# Tuning a minibinder against an HNH nuclease domain-containing protein

Target, an HNH nuclease domain-containing protein: MRKHTKIYIKYFDYIADDFIPCEICNSKAVDIHHIKSRGMGGSNKDKIENLMAVCRKCHINYGDKKKHLDWLQKVHNKKIKEQSTRI

Starting binder, 91 residues: QNVMEVMQPLLNKFQADVRKIAAEADKMSDKEVYNKLQKLMDDFEKEIAKAAGKDASEKTKNFAQNIITQGKKFMRRVLRLVKARKARKAQ

Modelled complex:
């Protein structure tokens, strides 16, 4: 399992066999996408704030596109907030 | 009725049933708690599968899987809280 995937599943309290929904469309996630690309320092981008579960379709449609970066971050920040306020 | 309206009450009932077992957990062995929670989880998964239907769309199947995972995460969180409570009482 890749390092950033381990970071993601640990933060959101998943285990390996859990269904993990795409944060955009709720289809099965197939990748943990870096919202801000790793091209300028990969390890600094392996923080939960930058790691978003996506399906293949949403990765293709929205991933690595500057015009969607702020929107992707807004969607993901909502997911983080929901996790941090759980009791 | 759409599937979201049917499945959310099932999740709510499952969570309530898990809380009830958690409230009684101090009177039970860890094995008894595990067995009761596993039965609740199995029954919950069956109820969600029934609500989704045999010929469910991909969207409905994904939503059902997400609901089941939310239940599993809730059950795991409750188990951690029960374990912490029992540890404090043993001091």
């Amino acid at each position: 399992m890749r390092k950033h995937t381990k970071i993601y599943i640990k933060y959101f309290d998943y285990i390996a066999d859990d269904f993990i929904p795409c944060e955009i469309c709720n289809s099965k996630a197939v990748d943990i996408h870096h919202i801000k690309s790793r091209g300028m320092g990969g390890s600094n981008k392996d923080k939960i704030e930058n790691l978003m579960a996506v399906c293949r379709k949403c990765h293709i449609n929205y991933g690595d596109k500057k015009k969607h970066l702020d929107w992707l971050q807004k969607v993901h920040n909502k997911k983080i907030k929901e996790q941090s306020t759980r009791i | 009725q759409n599937v979201m309206e049917v499945m959310q009450p099932l999740l709510n009932k499952f969570q309530a049933d898990v809380r009830k077992i958690a409230a009684e957990a101090d009177k039970m062995s860890d094995k008894e708690v595990y067995n009761k929670l596993q039965k609740l989880m199995d029954d919950f998964e069956k109820e969600i599968a029934k609500a989704a239907g045999k010929d469910a769309s991909e969207k409905t199947k994904n939503f059902a899987q997400n609901i089941i995972t939310q239940g599993k995460k809730f059950m795991r969180r409750v188990l951690r809280l029960v374990k912490a409570r029992k540890a404090r009482k043993a001091q």

The binder's third helix lay across a site made mostly of loops, including the target's acidic D13 and D18, aromatic Y14 and F19, and C-terminal R86 and I87. All structures and effects on binding came from computational prediction, not measurement.

## Design 1: N66Y

The binder's N66 rested against target F19 and P21. Relative to the starting design, predicted binding deteriorated. No reliable pose emerged, but tyrosine's ring may have been too bulky here.

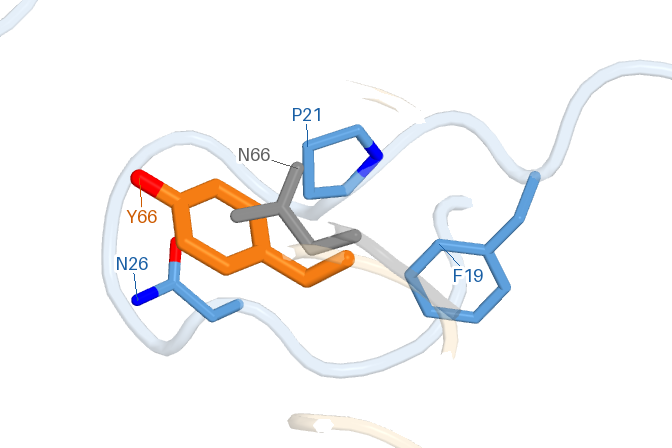
N66Y beside target F19, P21 and N26, with the old side chain gray, the new one orange and target residues blue. These views use one predicted model apiece and draw its polar contacts as dashes; a bond that most other predictions lack is treated as absent in the text.

## Design 2: K73I

The binder's K73 hydrogen-bonded to the target's F12 backbone, lay against D13 and Y14, and sat near the like-charged R86. In modelled binding, K73I was on par with the starting design. Isoleucine kept the packing but lost the hydrogen bond. Relief from repulsion and a new salt bridge between binder R77 and target D13 may have compensated.

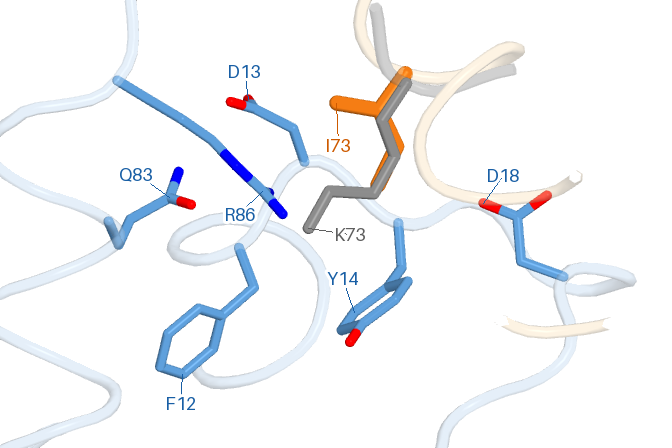
K73I near target F12, D13, Y14 and R86.

## Design 3: K73E

This mutation reversed the charge of the same lysine, between target D13 and R86. The variant's predicted grip was far looser than before. Its placement was uncertain; repulsion from D13 plausibly outweighed any attraction to R86.

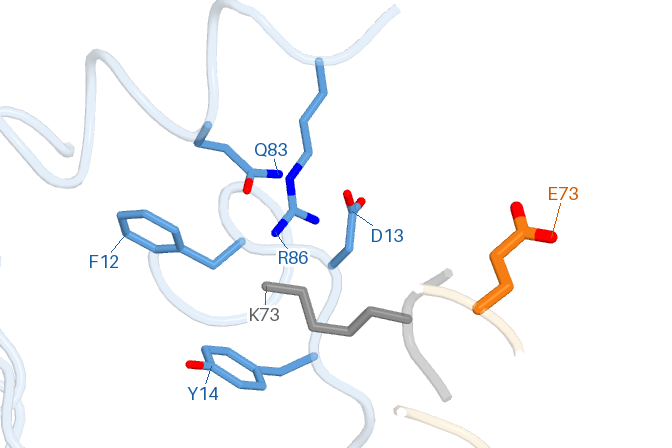
K73E near target F12, D13 and R86.

## Design 4: K73R + R76K

Alongside K73, this design changed binder R76, which hydrogen-bonded to the target's D13 backbone, touched I15 and formed a salt bridge with D18. Predicted engagement faded sharply, with no dependable pose. Both charges were preserved, so side-chain geometry probably mattered at one or both positions.

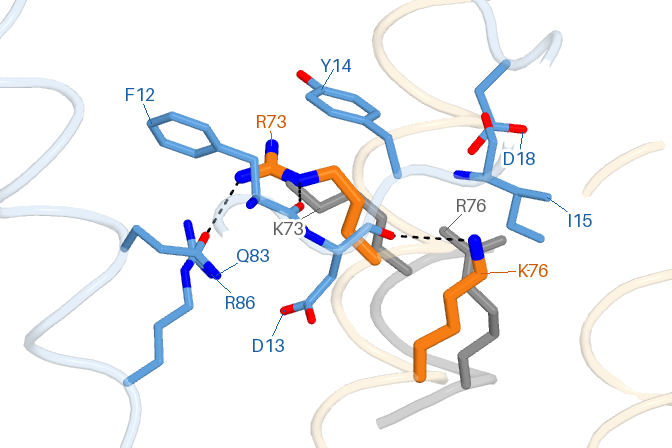
K73R + R76K near target F12, D13, I15 and D18.

## Design 5: N62I

The binder's N62 leaned on target F19. Computed binding deteriorated greatly against the starting design, still the best so far. No trustworthy pose was available to explain why, though branched, nonpolar isoleucine may fit poorly here.

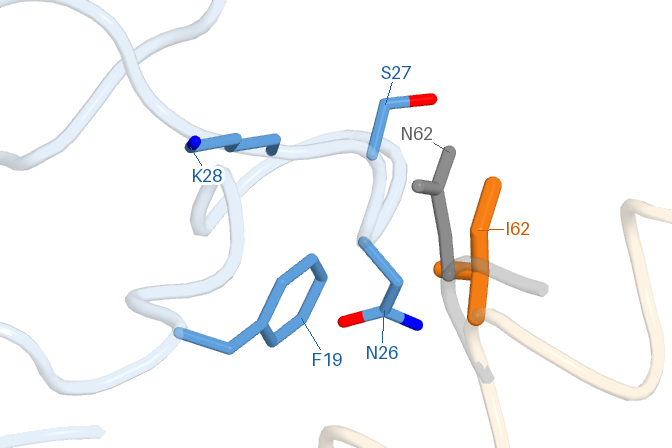
N62I near target F19, N26 and S27.

## Design 6: R19K + N66A

The binder's R19, in helix 1, had no lasting target contact, while N66 touched target F19 and P21. The pair made the binder far superior in predicted binding, and this became the best design so far.

A66 touched only P21, and K19 made no steady contact. Binder N62 gained packing against target N26, and binder K73 a hydrogen bond to target Q83. Alanine's small size may have let the helix settle better, although neither mutation was tested alone.

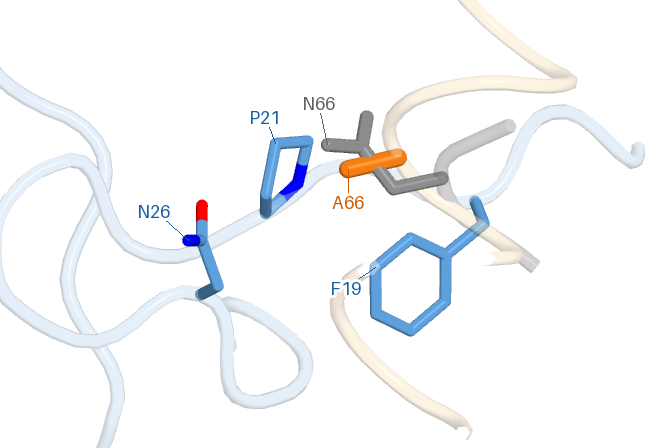
N66A beside target F19, P21 and N26.

## Design 7: K19M

The binder's K19 had no persistent partner on the target. With methionine, the expected grip was about as tight as before, and lysine stayed. M19 only grazed target I87, suggesting that this position contributed little.

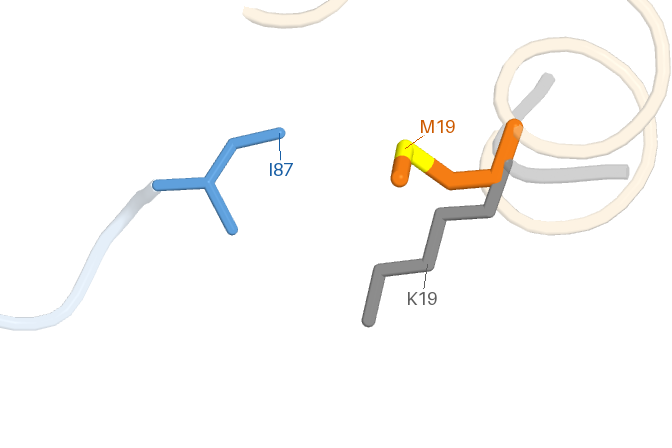
K19M near target I87.

## Design 8: A66E + K72Y

Binder A66 sat against target P21, and binder K72 brushed target D18. Predicted engagement faded steeply, and the pose became unreliable. Glutamate may have crowded P21, or losing a positive charge near D18 may have hurt.

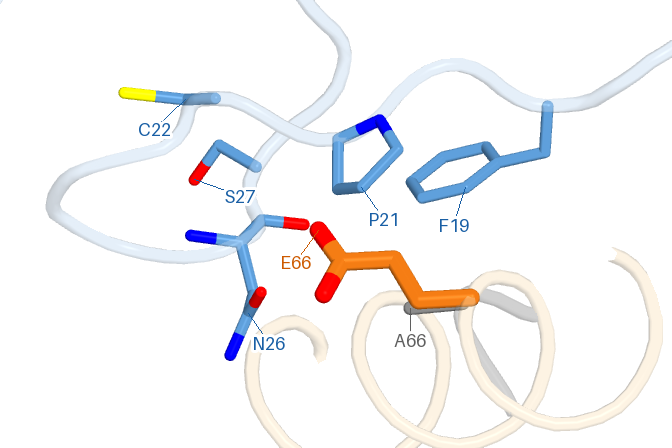
A66E laid onto the earlier design's pose, near target F19, P21 and N26.

## Design 9: K73F + R80T

Binder K73 hydrogen-bonded to target F12 and Q83, while binder R80 formed a salt bridge with target D13. Relative to the best design so far, modelled binding deteriorated severely. No credible pose resulted; removing two positive charges around D13 was a plausible cause.

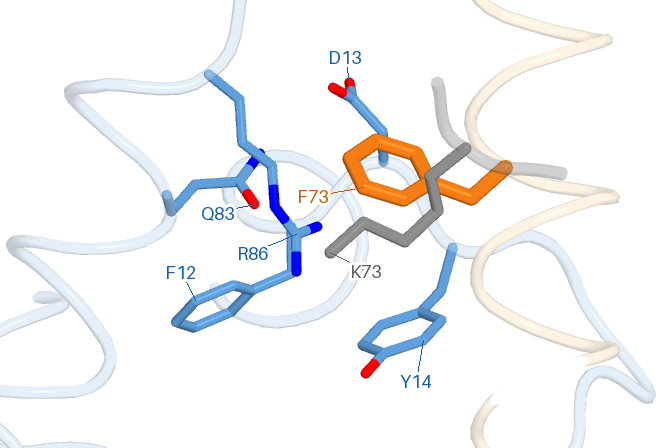
K73F near target F12, D13, Y14 and Q83.

## Design 10: Q65L + T69F

Binder Q65 touched target F19. Binder T69 nestled against target Y14 and D18 and hydrogen-bonded to the F19 backbone. These mutations made the binder far inferior in predicted binding.

L65 still touched F19, but F69, contacting D18 and F19, lost the hydrogen bond and Y14. Binder K73 also lost its bond to target Q83. Replacing a small hydroxyl-bearing residue with a ring probably hurt, though leucine may have contributed.

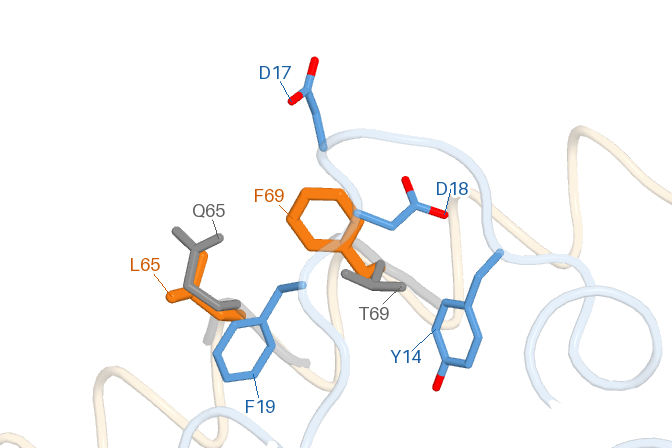
Q65L + T69F near target Y14, D18 and F19.

## Design 11: K73R

Binder K73, which linked the target's F12 backbone and Q83, now became arginine with no accompanying mutation. The predicted grip was tighter than before, making this the best design so far.

R73 kept lysine's contacts and added packing against F12, perhaps thanks to its broad, flat guanidinium group. Binder R77 gained hydrogen bonds to the target's Q83 and T85 backbones, and binder L81 reached target I87. This cast suspicion on R76K in design 4, although that design had a different parent.

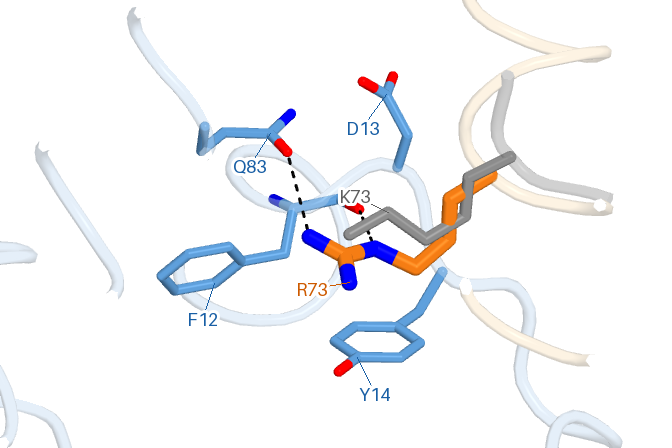
K73R among target F12, D13, Y14 and Q83.

## Design 12: Q70D

The binder's Q70 made no regular contact with the target. With aspartate, predicted engagement intensified, and this became the best design so far.

D70 formed a salt bridge with target R86, against which binder F74 and R77 now packed. Pairing that charge apparently outweighed its new proximity to binder R73 and the loss of R77's two backbone hydrogen bonds.

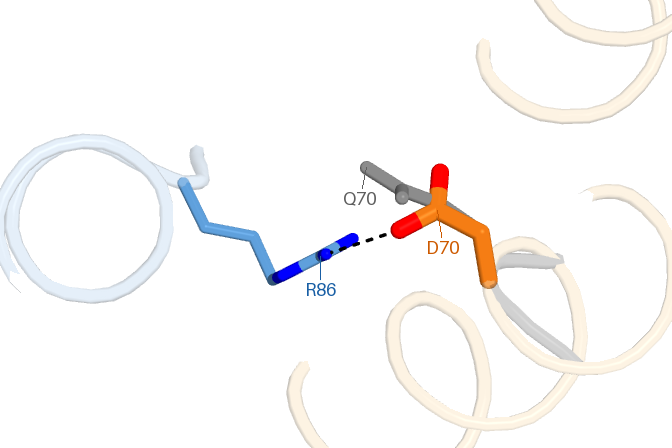
Q70D beside target R86.

## Design 13: R73L + L81N

Binder R73 hydrogen-bonded to target F12 and Q83, and binder L81 covered target I87. Computed binding deteriorated relative to the best design so far. L73 packed against target D13, Y14 and R86 but lost both hydrogen bonds, while polar N81 scarcely reached I87. Either loss could have been responsible.

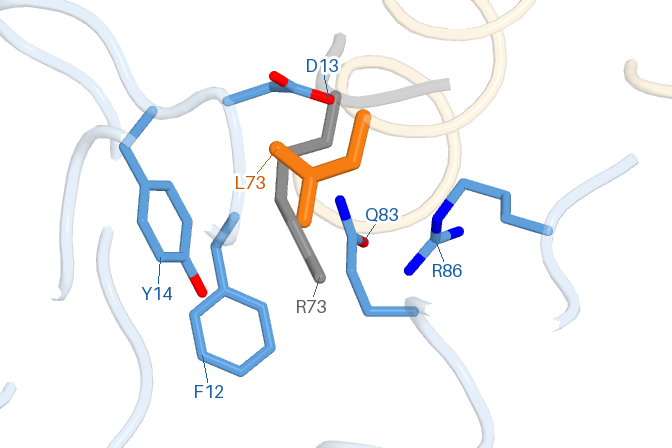
R73L near target F12, D13, Y14, Q83 and R86.

## Design 14: F74Q

The binder's F74 lay against target R86 and I87. In expected binding, F74Q was on par with the best design so far, which was retained. Glutamine lost I87 but packed against R86 and hydrogen-bonded to it, and binder R77 bonded to the I87 backbone. Polar contacts seemingly made up for the ring.

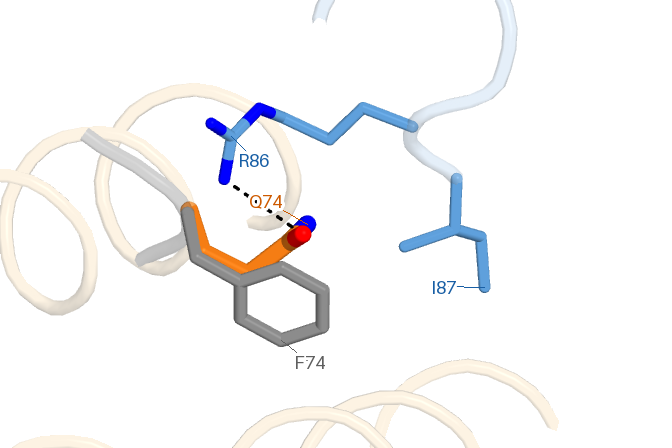
F74Q beside target R86 and I87.

## Design 15: F74M

The same phenylalanine, resting on target R86 and I87, became methionine. The modelled grip was looser than before. M74 hardly touched either residue, and target R86 lost its salt bridge with binder D70 and its packing with binder R77. Position 74 therefore seemed to help hold R86, which a ring or amide could do but flexible methionine did poorly.

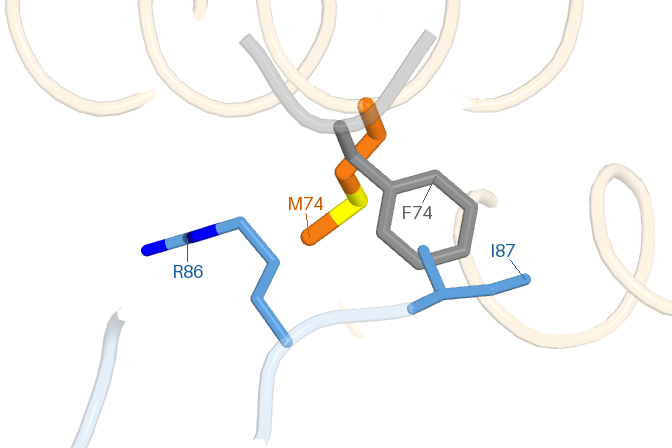
F74M beside target R86 and I87.

## Design 16: V78F + R80G

Binder V78 touched target I87, and binder R80 paired with target D13. Predicted engagement faded. Neither new residue kept a steady contact, and binder D70's salt bridge to target R86 disappeared too. These losses, perhaps compounded by glycine loosening the helix, could explain the decline.

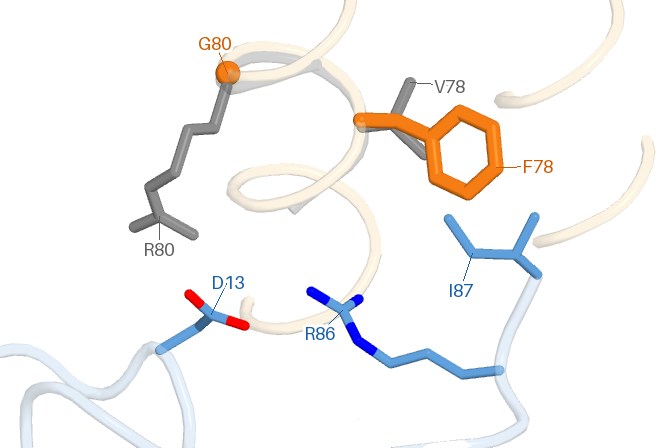
V78F + R80G near target D13, R86 and I87.

## Design 17: A66L

The binder's A66 touched only target P21. Against the best design so far, predicted binding deteriorated drastically. Leucine reached target F19, P21 and N26, while binder N62 lost target S27. Despite touching more, the larger side chain probably wedged the surfaces apart, consistent with the tyrosine and glutamate designs.

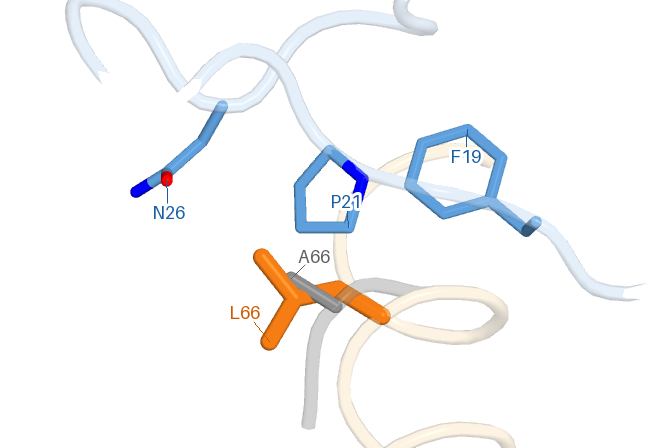
A66L beside target F19, P21 and N26.

## Design 18: K72R + R73N

Binder K72 skimmed target D18, while binder R73 engaged target F12, D13, Y14 and Q83. The pair made the binder far inferior in computed binding, and no convincing pose emerged. Asparagine may have been too short to replace arginine's contacts, but K72R could have shared the blame.

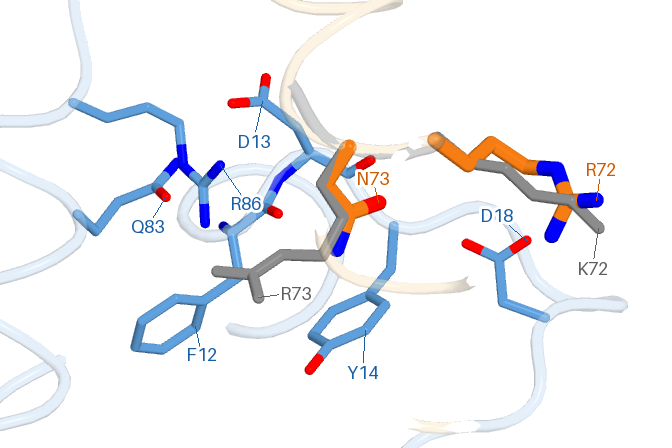
K72R + R73N laid onto the earlier design's pose, near target F12, D13, D18 and Q83.

## The best design

Design 12 was best overall, carrying R19K + N66A + Q70D + K73R. It had a confidently modelled interface and was predicted to bind far better than the starting design.

Final sequence: QNVMEVMQPLLNKFQADVKKIAAEADKMSDKEVYNKLQKLMDDFEKEIAKAAGKDASEKTKNFAQAIITDGKRFMRRVLRLVKARKARKAQ

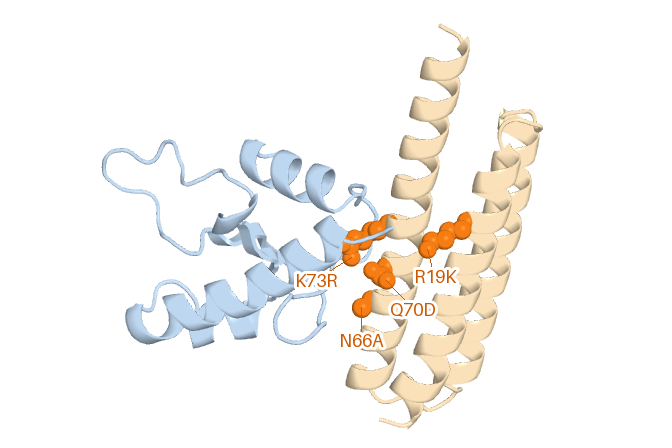
The final complex, with the target pale blue, the binder pale orange and side chains that differ from the start as orange spheres.

## What this target wants

The predictions favored a binder whose third helix carried the interface, with small side chains near the target's F19 and P21. That meant alanine at binder position 66 and threonine at 69, bonded to the F19 backbone, with N62 and Q65 retained alongside.

They also favored matched charges. Arginine did best at binder position 73, bonding to target F12 and Q83. Binder R76, R77 and R80 paired with the target's D18 and D13, though their individual contributions were not isolated. Aspartate at binder position 70 paired with target R86, supported by phenylalanine or glutamine at 74, while binder V78 and L81 gave target I87 nonpolar neighbors.

In the binder, the predictions argued against bulk at 66, isoleucine at 62, glutamate at 73 and methionine at 74. Paired mutations further suggested avoiding a ring at 69 and keeping the arginines at 76 and 80.